Scientist: How does a binder grip a surface where greasy side chains lie among charged ones? This site, on a transglycosylase SLT domain-containing protein from Caudoviricetes, has helices bearing tyrosines, leucines and basic residues, beside a loop with a proline and two aspartates. Covering the nonpolar parts risks taking water away from the charges. The binder is a nanobody.

Target sequence: MFRLVFVLMLVFSGVVQGSTCEEWYSLSAEQQYRLEYSYNYGKPDDLGYTLSAIALVESKAGLYKINLQTRDFGIHQINEKTLFATLGVTSYWKKNEIITRVVVDDSLSAYLAMTVLKHFDRVHKGNWKNMVMSYNIGNRKDKKTIKRGKAYYNKVVSAVKMIKLCSGFN

Starting binder: QVQLVESGGGLVQVGGSLRLSCVVSGSIFGSYDMGWYRQAPGKRREMVADIASYGYTDYAGSVKGRFTISRDNAKKTSYLQMNNVKPEDTGVYYCRLFYGRNYWGQGTQVTVSS

Structure prediction before any mutation:
């Protein structure tokens, strides 16, 4: 009786078999919406869960949109060099404008992230792991950078698994 | 409701040109992205060209330099100008609209004949 009630209490407290959905339920409604937004944006390219997972890993689904130390911006943490090169922006004032826009406009963030992912999908001939690593490390091949890229890949894999299990996205 | 109507598909000779149009009907408030995807028989649907709400464009490598995507926001229309078409461009072309979710046209057939 007491042990059965204790087990049922843990189940009712949101502990699910595997315990992977605690993180999902700790996200705000706005964070969950941004993950769904990213999923729907990337879904036509079979990158819905990938783009959603990147938003979660990079910015905690929009909690941390600005990294001035690395110069990465928005929910998908687009590097400013990528931002300026992709959009053809050269003037000082336009650079500030477009940085602000990628921070506040999740559509622009998703567009640029997909541009990066599609580029590395082509470079890596459809190898998903190498595409995901390159989102973080670009084309760099030194031992220290590869180790960082593998750690990043593992975070994205874990995020994909959680989102697939817990979100109900289809 | 939001609906997409493609037009301009058909038969075109190798090296020829064709222009596809996609008109969005319904109420849209705010930013939306448009694009074109294609599907050949027995193949997966693939991206051909995207145009973001602010005019930024991207292309599949296989069409870069030959195809041009554009949009007329006043008419809620995207265009795909297809120049120097090749046999591998044959397929069903789908308009994509992204506006909080995906909307798709019914598709328009493009057939490149030698």
């Amino acid at each position: 009786m007491f042990r059965l009630v204790f087990v049922l209490m843990l189940v009712f407290s949101g502990v699910v078999q595997g315990s992977t959905c605690e993180e999902w339920y700790s996200l705000s409604a706005e964070q969950q919406y941004r993950l769904e937004y990213s999923y729907n944006y990337g879904k036509p390219d079979d990158l819905g869960y990938t783009l959603s997972a990147i938003a979660l890993v990079e910015s905690k689904a929009g909690l941390y949109k600005i990294n001035l130390q690395t110069r990465d911006f928005g929910i998908h943490q687009i590097n400013e060099k990528t931002l300026f090169a992709t959009l053809g922006v050269t003037s000082y004032w336009k650079k500030n404008e477009i940085i602000t826009r990628v921070v506040v406009d999740d559509s622009l963030s998703a567009y640029l992230a997909m541009t990066v992912l599609k580029h590395f999908d082509r470079v890596h001939k459809g190898n998903w792991k190498n595409m995901v690593m390159s989102y973080n490390i670009g084309n760099r091949k030194d031992k220290k950078t590869i180790k960082r890229g593998k750690a990043y890949y593992n975070k994205v894999v874990s995020a994909v698994k959680m989102i697939k299990l817990c979100s109900g996205f289809n | 409701q939001v609906q997409l109507v493609e037009s301009g598909g058909g038969l075109v000779q190798v090296g020829g040109s064709l222009r596809l149009s996609c008109v969005v009907s319904g109420s849209i408030f705010g930013s939306y992205d448009m694009g074109w995807y294609r599907q050949a028989p027995g193949k997966r649907r693939e991206m051909v060209a995207d145009i973001a709400s602010y005019g930024y464009t991207d292309y599949a490598g296989s069409v870069k330099g030959r195809f041009t995507i554009s949009r007329d926001n006043a008419k809620k229309t995207s265009y795909l100008q297809m120049n120097n078409v090749k046999p591998e461009d044959t397929g069903v072309y789908y308009c994509r609209l992204f506006y909080g979710r995906n909307y798709w046209g019914q598709g328009t057939q493009v057939t490149v004949s030698s």

Colleague: The structures and outcomes here are all computed, so experiments might show something different. Numbering runs sequentially along each chain, with no antibody scheme. In the starting model, the binder's CDR2 loop lies against the target around Leu108 and Tyr111, CDR3 meets the stretch from Tyr37 to Pro44, and framework residues reach the target's Asp45, Asp46 and Lys118. Each design is compared with the parent sequence, meaning the best one so far.

Scientist: How would you characterise the effect of Arg96 to Lys, in the binder's CDR3?

Colleague: Very unfavourable: predicted binding suffers badly, and arginine stays. Arg96 hydrogen-bonds to the backbone of target Tyr41 and rests against target Pro44. With lysine, no reliable binding arrangement emerges. The positive charge is preserved, so the likely loss is arginine's reach and its flat, hydrogen-donating guanidinium group.

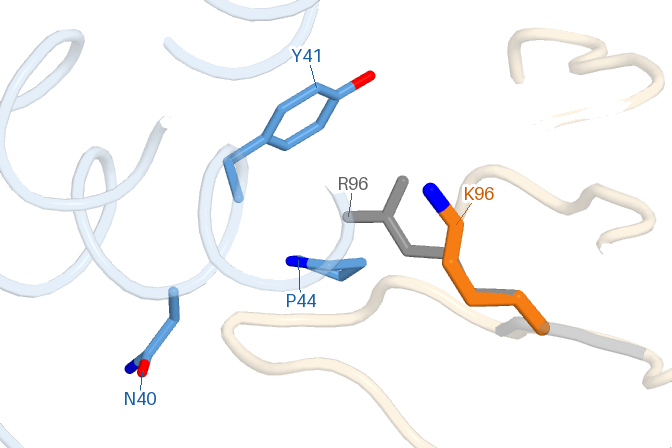
Binder Arg96 to Lys, overlaid on the parent pose, with the old side chain gray, the new one orange, and target Asn40, Tyr41 and Pro44 blue. Each close-up shows one of several predicted models, with close polar atoms joined by dashes; the discussion ignores those that don't recur across predictions.

Scientist: Is Tyr54 to Ala, in CDR2, predicted to improve on the parent sequence?

Colleague: No, it is a large step backward. Tyr54 lies against target Arg101 and Asp105 and hydrogen-bonds to the aspartate. Alanine has neither ring nor hydroxyl, which probably explains why this design cannot be placed on the target with any certainty.

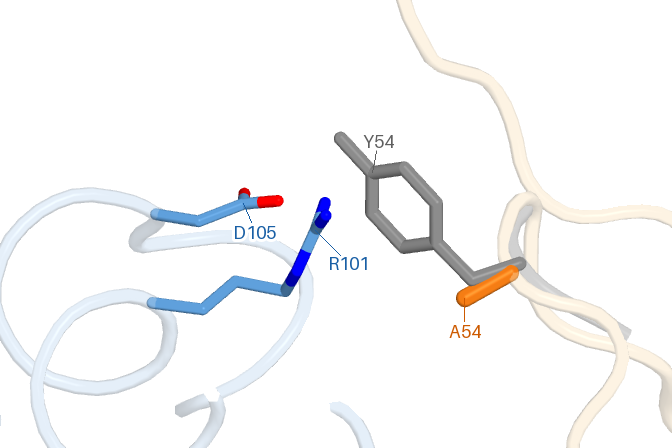
Binder Tyr54 to Ala, overlaid on the parent pose beside target Arg101 and Asp105.

Scientist: How would you classify Tyr54 to Ile: enhancing, neutral or detrimental?

Colleague: Strongly detrimental to predicted affinity, so tyrosine stays. Isoleucine offers nonpolar bulk, but the model again finds no convincing fit. Its branched shape may be a poor substitute for a flat ring against target Arg101, and its side chain cannot hydrogen-bond to Asp105.

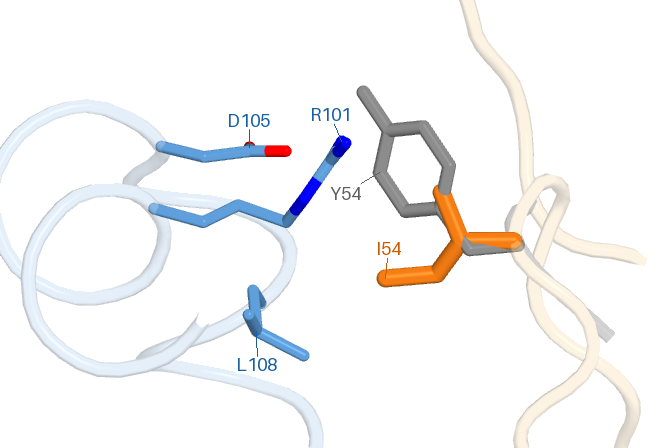
Binder Tyr54 to Ile, overlaid on the parent pose beside target Arg101, Asp105 and Leu108.

Scientist: Suppose we swap the binder's own Arg101 to Asn, in CDR3. What happens to binding?

Colleague: It is expected to improve, and this design becomes the parent sequence. The arginine has no lasting contact with the target, and the asparagine only grazes target Asn40. Shedding a long, charged side chain with no partner might help, but the contacts don't really explain the gain.

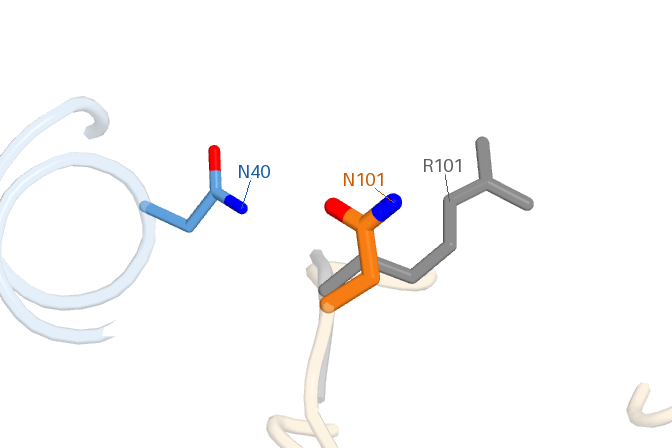
Binder Arg101 to Asn, with target Asn40.

Scientist: Does Tyr54 to Ser show enhanced affinity over this new parent sequence?

Colleague: No, computed affinity is greatly diminished. Tyr54 now rests against target Arg101 and Leu108, whereas the serine design has no well-defined placement. Serine retains a hydroxyl, but holds it close to the backbone. Taken with alanine and isoleucine, that suggests the position needs the ring's length and broad face.

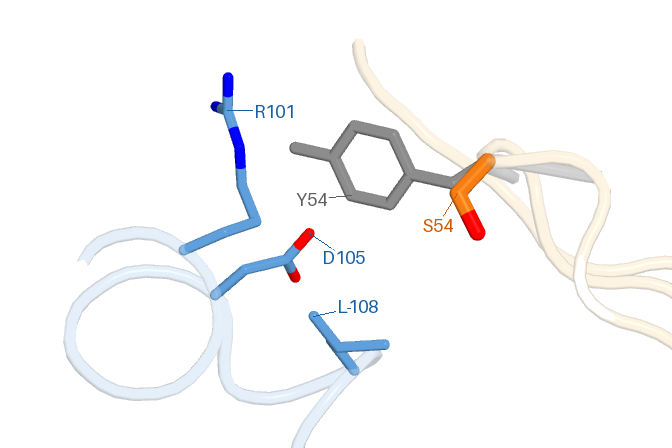
Binder Tyr54 to Ser, overlaid on the parent pose beside target Arg101, Asp105 and Leu108.

Scientist: Where does the framework swap Asp50 to Tyr stand relative to the parent sequence?

Colleague: Far behind in predicted binding. Asp50 forms a salt bridge with target Lys118. Tyrosine removes the negative charge and adds a large ring, and the modelled complex becomes unreliable. Lost attraction or crowding could each be responsible.

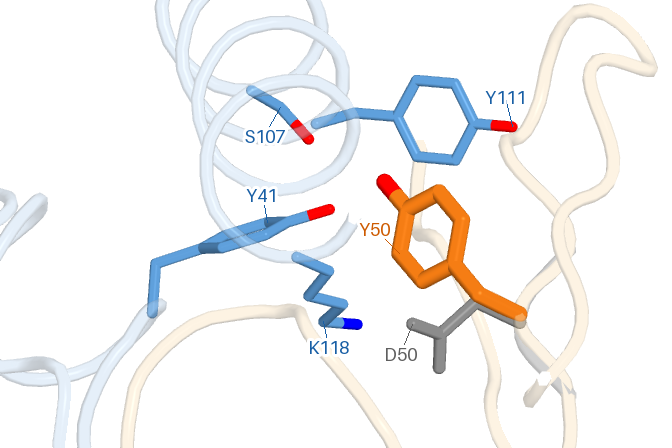
Binder Asp50 to Tyr, overlaid on the parent pose beside target Tyr41, Ser107, Tyr111 and Lys118.

Scientist: What is the effect of Ala52 to Asn, in CDR2?

Colleague: Very favourable: predicted binding improves greatly, and Asn52 joins Asn101 in the parent sequence. Both alanine and asparagine sit against target Tyr111. The larger side chain, with its flat amide, may cover that ring more fully while remaining compatible with polar surroundings. That is an inference, since it gains no new partner or hydrogen bond.

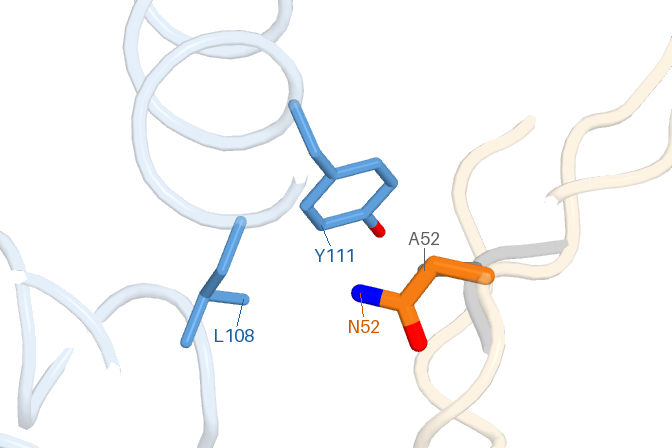
Binder Ala52 to Asn, with target Leu108 and Tyr111.

Scientist: Is Gly100 to Asp, in CDR3, an improvement?

Colleague: No, it is predicted to be a major setback. Gly100 just brushes target Tyr37 and Asn40, and aspartate finds no stable partner. Contacts also vanish elsewhere: binder Arg44 loses its salt bridge to target Asp46, binder Tyr54 its packing against target Asp105, and binder Arg96 its packing against target Pro44. Glycine allows backbone shapes that other residues resist, so replacing it may distort the loop and unsettle the wider interface.

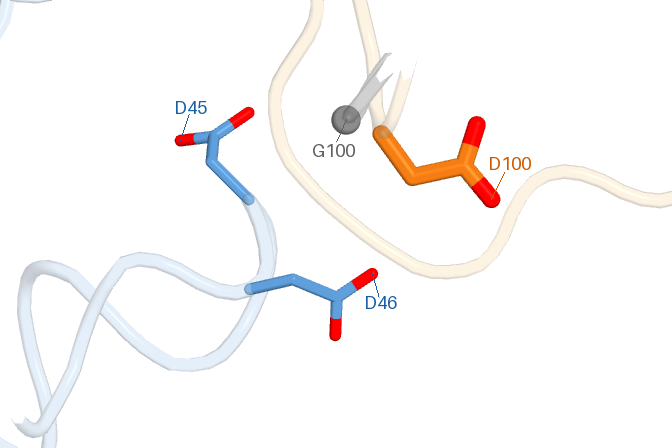
Binder Gly100 to Asp, with the old binder overlaid on the new pose beside target Asp45 and Asp46.

Scientist: Which class does Phe98 to Gly, also in CDR3, fall into?

Colleague: Detrimental, with a large drop in computed affinity. Phe98 nestles against target Tyr37, Asn40 and Tyr41, a patch whose two rings suit an aromatic partner. With glycine, the model cannot settle on a complex. The swap probably leaves a gap there, and may loosen the loop too.

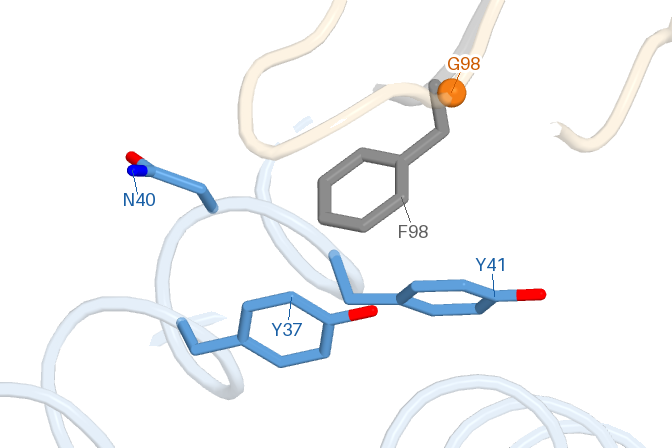
Binder Phe98 to Gly, overlaid on the parent pose beside target Tyr37, Asn40 and Tyr41.

Scientist: Suppose Asn52 to Leu goes into the binder. What happens then?

Colleague: Binding is expected to weaken sharply, so asparagine stays. Leucine still lies against target Tyr111, but the binder shifts. Its Asp33 loses a hydrogen bond to target Tyr41, its Tyr37 stops packing against target Asp45, and its Asp50 loses the salt bridge to target Lys118. Since asparagine beats both alanine and leucine, extra bulk alone seems insufficient. Leucine's thicker, nonpolar tip may push the surfaces out of register.

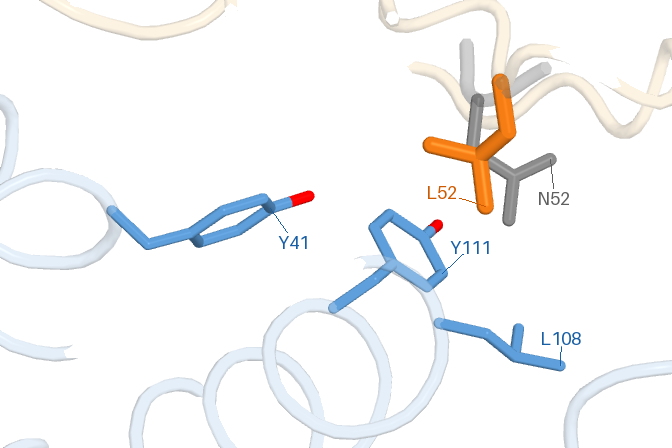
Binder Asn52 to Leu, with target Tyr41, Leu108 and Tyr111.

Scientist: Does Asp50 to Glu enhance affinity?

Colleague: No, modelled affinity is much diminished. Glutamate keeps the charge that Asp50 pairs with target Lys118, yet gives no trustworthy arrangement. It is only one methylene longer. With tyrosine also faring badly, limited room looks a plausible explanation.

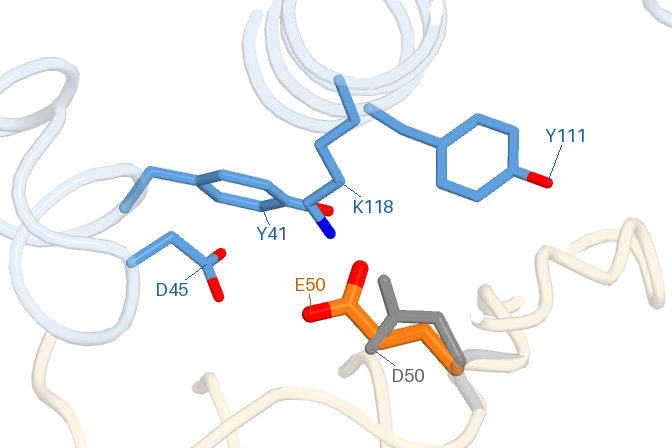
Binder Asp50 to Glu, overlaid on the parent pose beside target Tyr41, Asp45, Tyr111 and Lys118.

Scientist: Where does Asp58 to Glu, in CDR2, stand?

Colleague: Behind the parent sequence in predicted binding. Asp58 leans on target Tyr111. Glutamate gives up that contact and hydrogen-bonds to target Thr115, one helical turn along. The new bond apparently does not repay the lost packing, and a longer side chain may cost more to hold still.

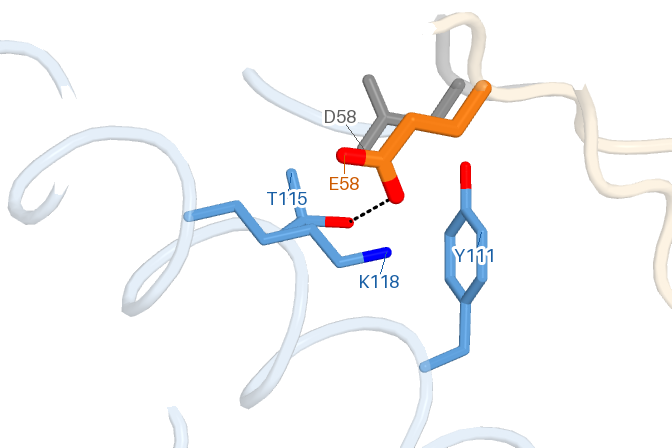
Binder Asp58 to Glu, with target Tyr111, Thr115 and Lys118.

Scientist: How would you characterise Asp58 to Asn?

Colleague: Favourable: predicted binding improves, and Asn58 is carried forward. Asparagine is about the size of aspartate, and it keeps the contact with target Tyr111 while adding a hydrogen bond to Thr115. Glutamate reaches that threonine too, so the advantage probably lies in making both contacts at once, or in placing a neutral amide beside the ring, where a charge is costly to shield from water.

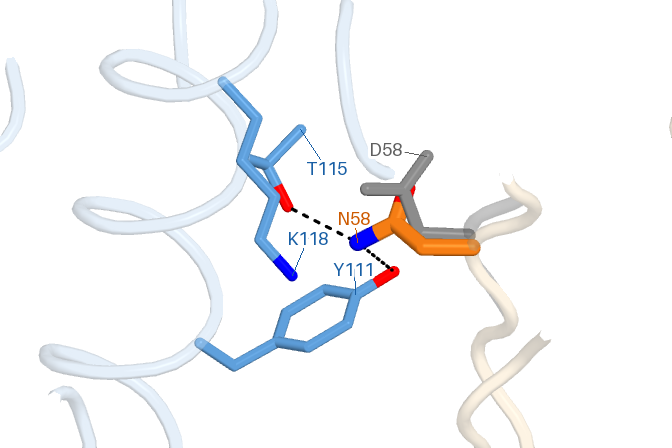
Binder Asp58 to Asn, with target Tyr111, Thr115 and Lys118.

Scientist: Is Gly100 to Ile predicted to improve on that parent sequence?

Colleague: No, it is a long step backward. Glycine makes only glancing contact with target Tyr37 and Asn40, but with isoleucine the whole placement becomes uncertain. An acidic and a nonpolar replacement both do badly, which points to a need for glycine's flexibility or small size.

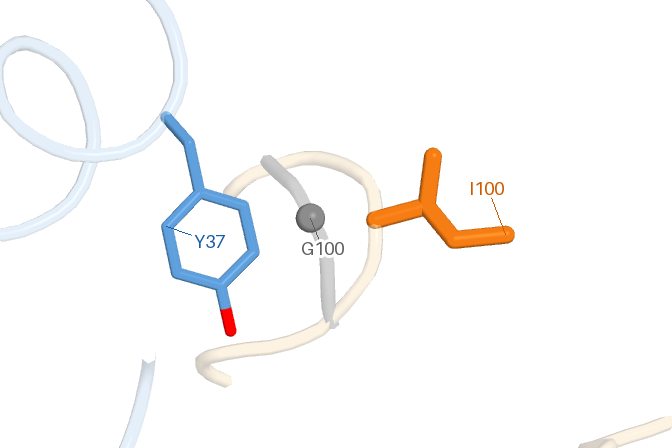
Binder Gly100 to Ile, overlaid on the parent pose beside target Tyr37.

Scientist: Is Tyr56 to Arg, in CDR2, enhancing, neutral or detrimental?

Colleague: Severely detrimental to computed affinity, so tyrosine stays. Tyr56 fits against target Leu87 and Tyr111, and the arginine design yields no dependable complex. A flexible, charged side chain is probably a poor match for that largely nonpolar patch.

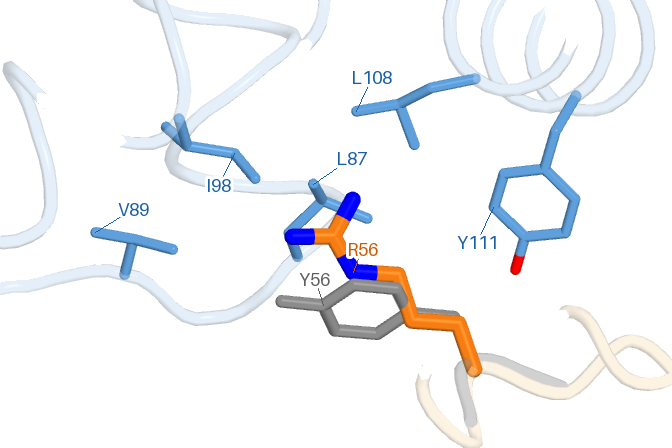
Binder Tyr56 to Arg, overlaid on the parent pose beside target Leu87, Val89, Ile98, Leu108 and Tyr111.

Scientist: Which design comes out best overall?

Colleague: The one combining Arg101 to Asn, Ala52 to Asn and Asp58 to Asn. It is predicted to bind far better than the starting nanobody, and its interface is modelled with confidence.

Final binder: QVQLVESGGGLVQVGGSLRLSCVVSGSIFGSYDMGWYRQAPGKRREMVADINSYGYTNYAGSVKGRFTISRDNAKKTSYLQMNNVKPEDTGVYYCRLFYGNNYWGQGTQVTVSS

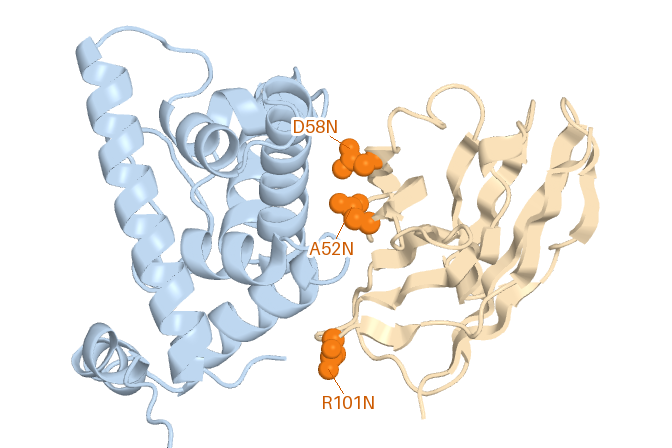
The whole final complex, with the target pale blue, the binder pale orange, and side chains that differ from the start as orange spheres.

Scientist: So what does this target want from a binder?

Colleague: The predictions favour aromatic rings at three binder positions: Tyr54 against target Arg101, Asp105 and Leu108; Tyr56 against target Leu87 and Tyr111; and Phe98 against target Tyr37, Asn40 and Tyr41. They favour arginine at binder position 96, reaching the backbone of target Tyr41, and compact, neutral amides at 52 and 58 beside target Tyr111. In CDR3 they also prefer glycine at 100 and, for unclear reasons, asparagine over arginine at 101.

Aspartate is preferred at binder position 50, although its salt bridge is absent from the final model, so fit may matter as much as charge. The binder's framework residues Tyr37, Arg44 and Trp104 hold the target's loop from Pro44 to Asp46, but no swap tests them.

The predictions argue against trading those three rings for small, branched or charged side chains, adding a side chain at 100, lengthening the acids at 50 or 58, or putting leucine at 52. Even swaps that preserve charge fare poorly, so they favour matching each side chain's length and shape to this surface as well as its chemistry.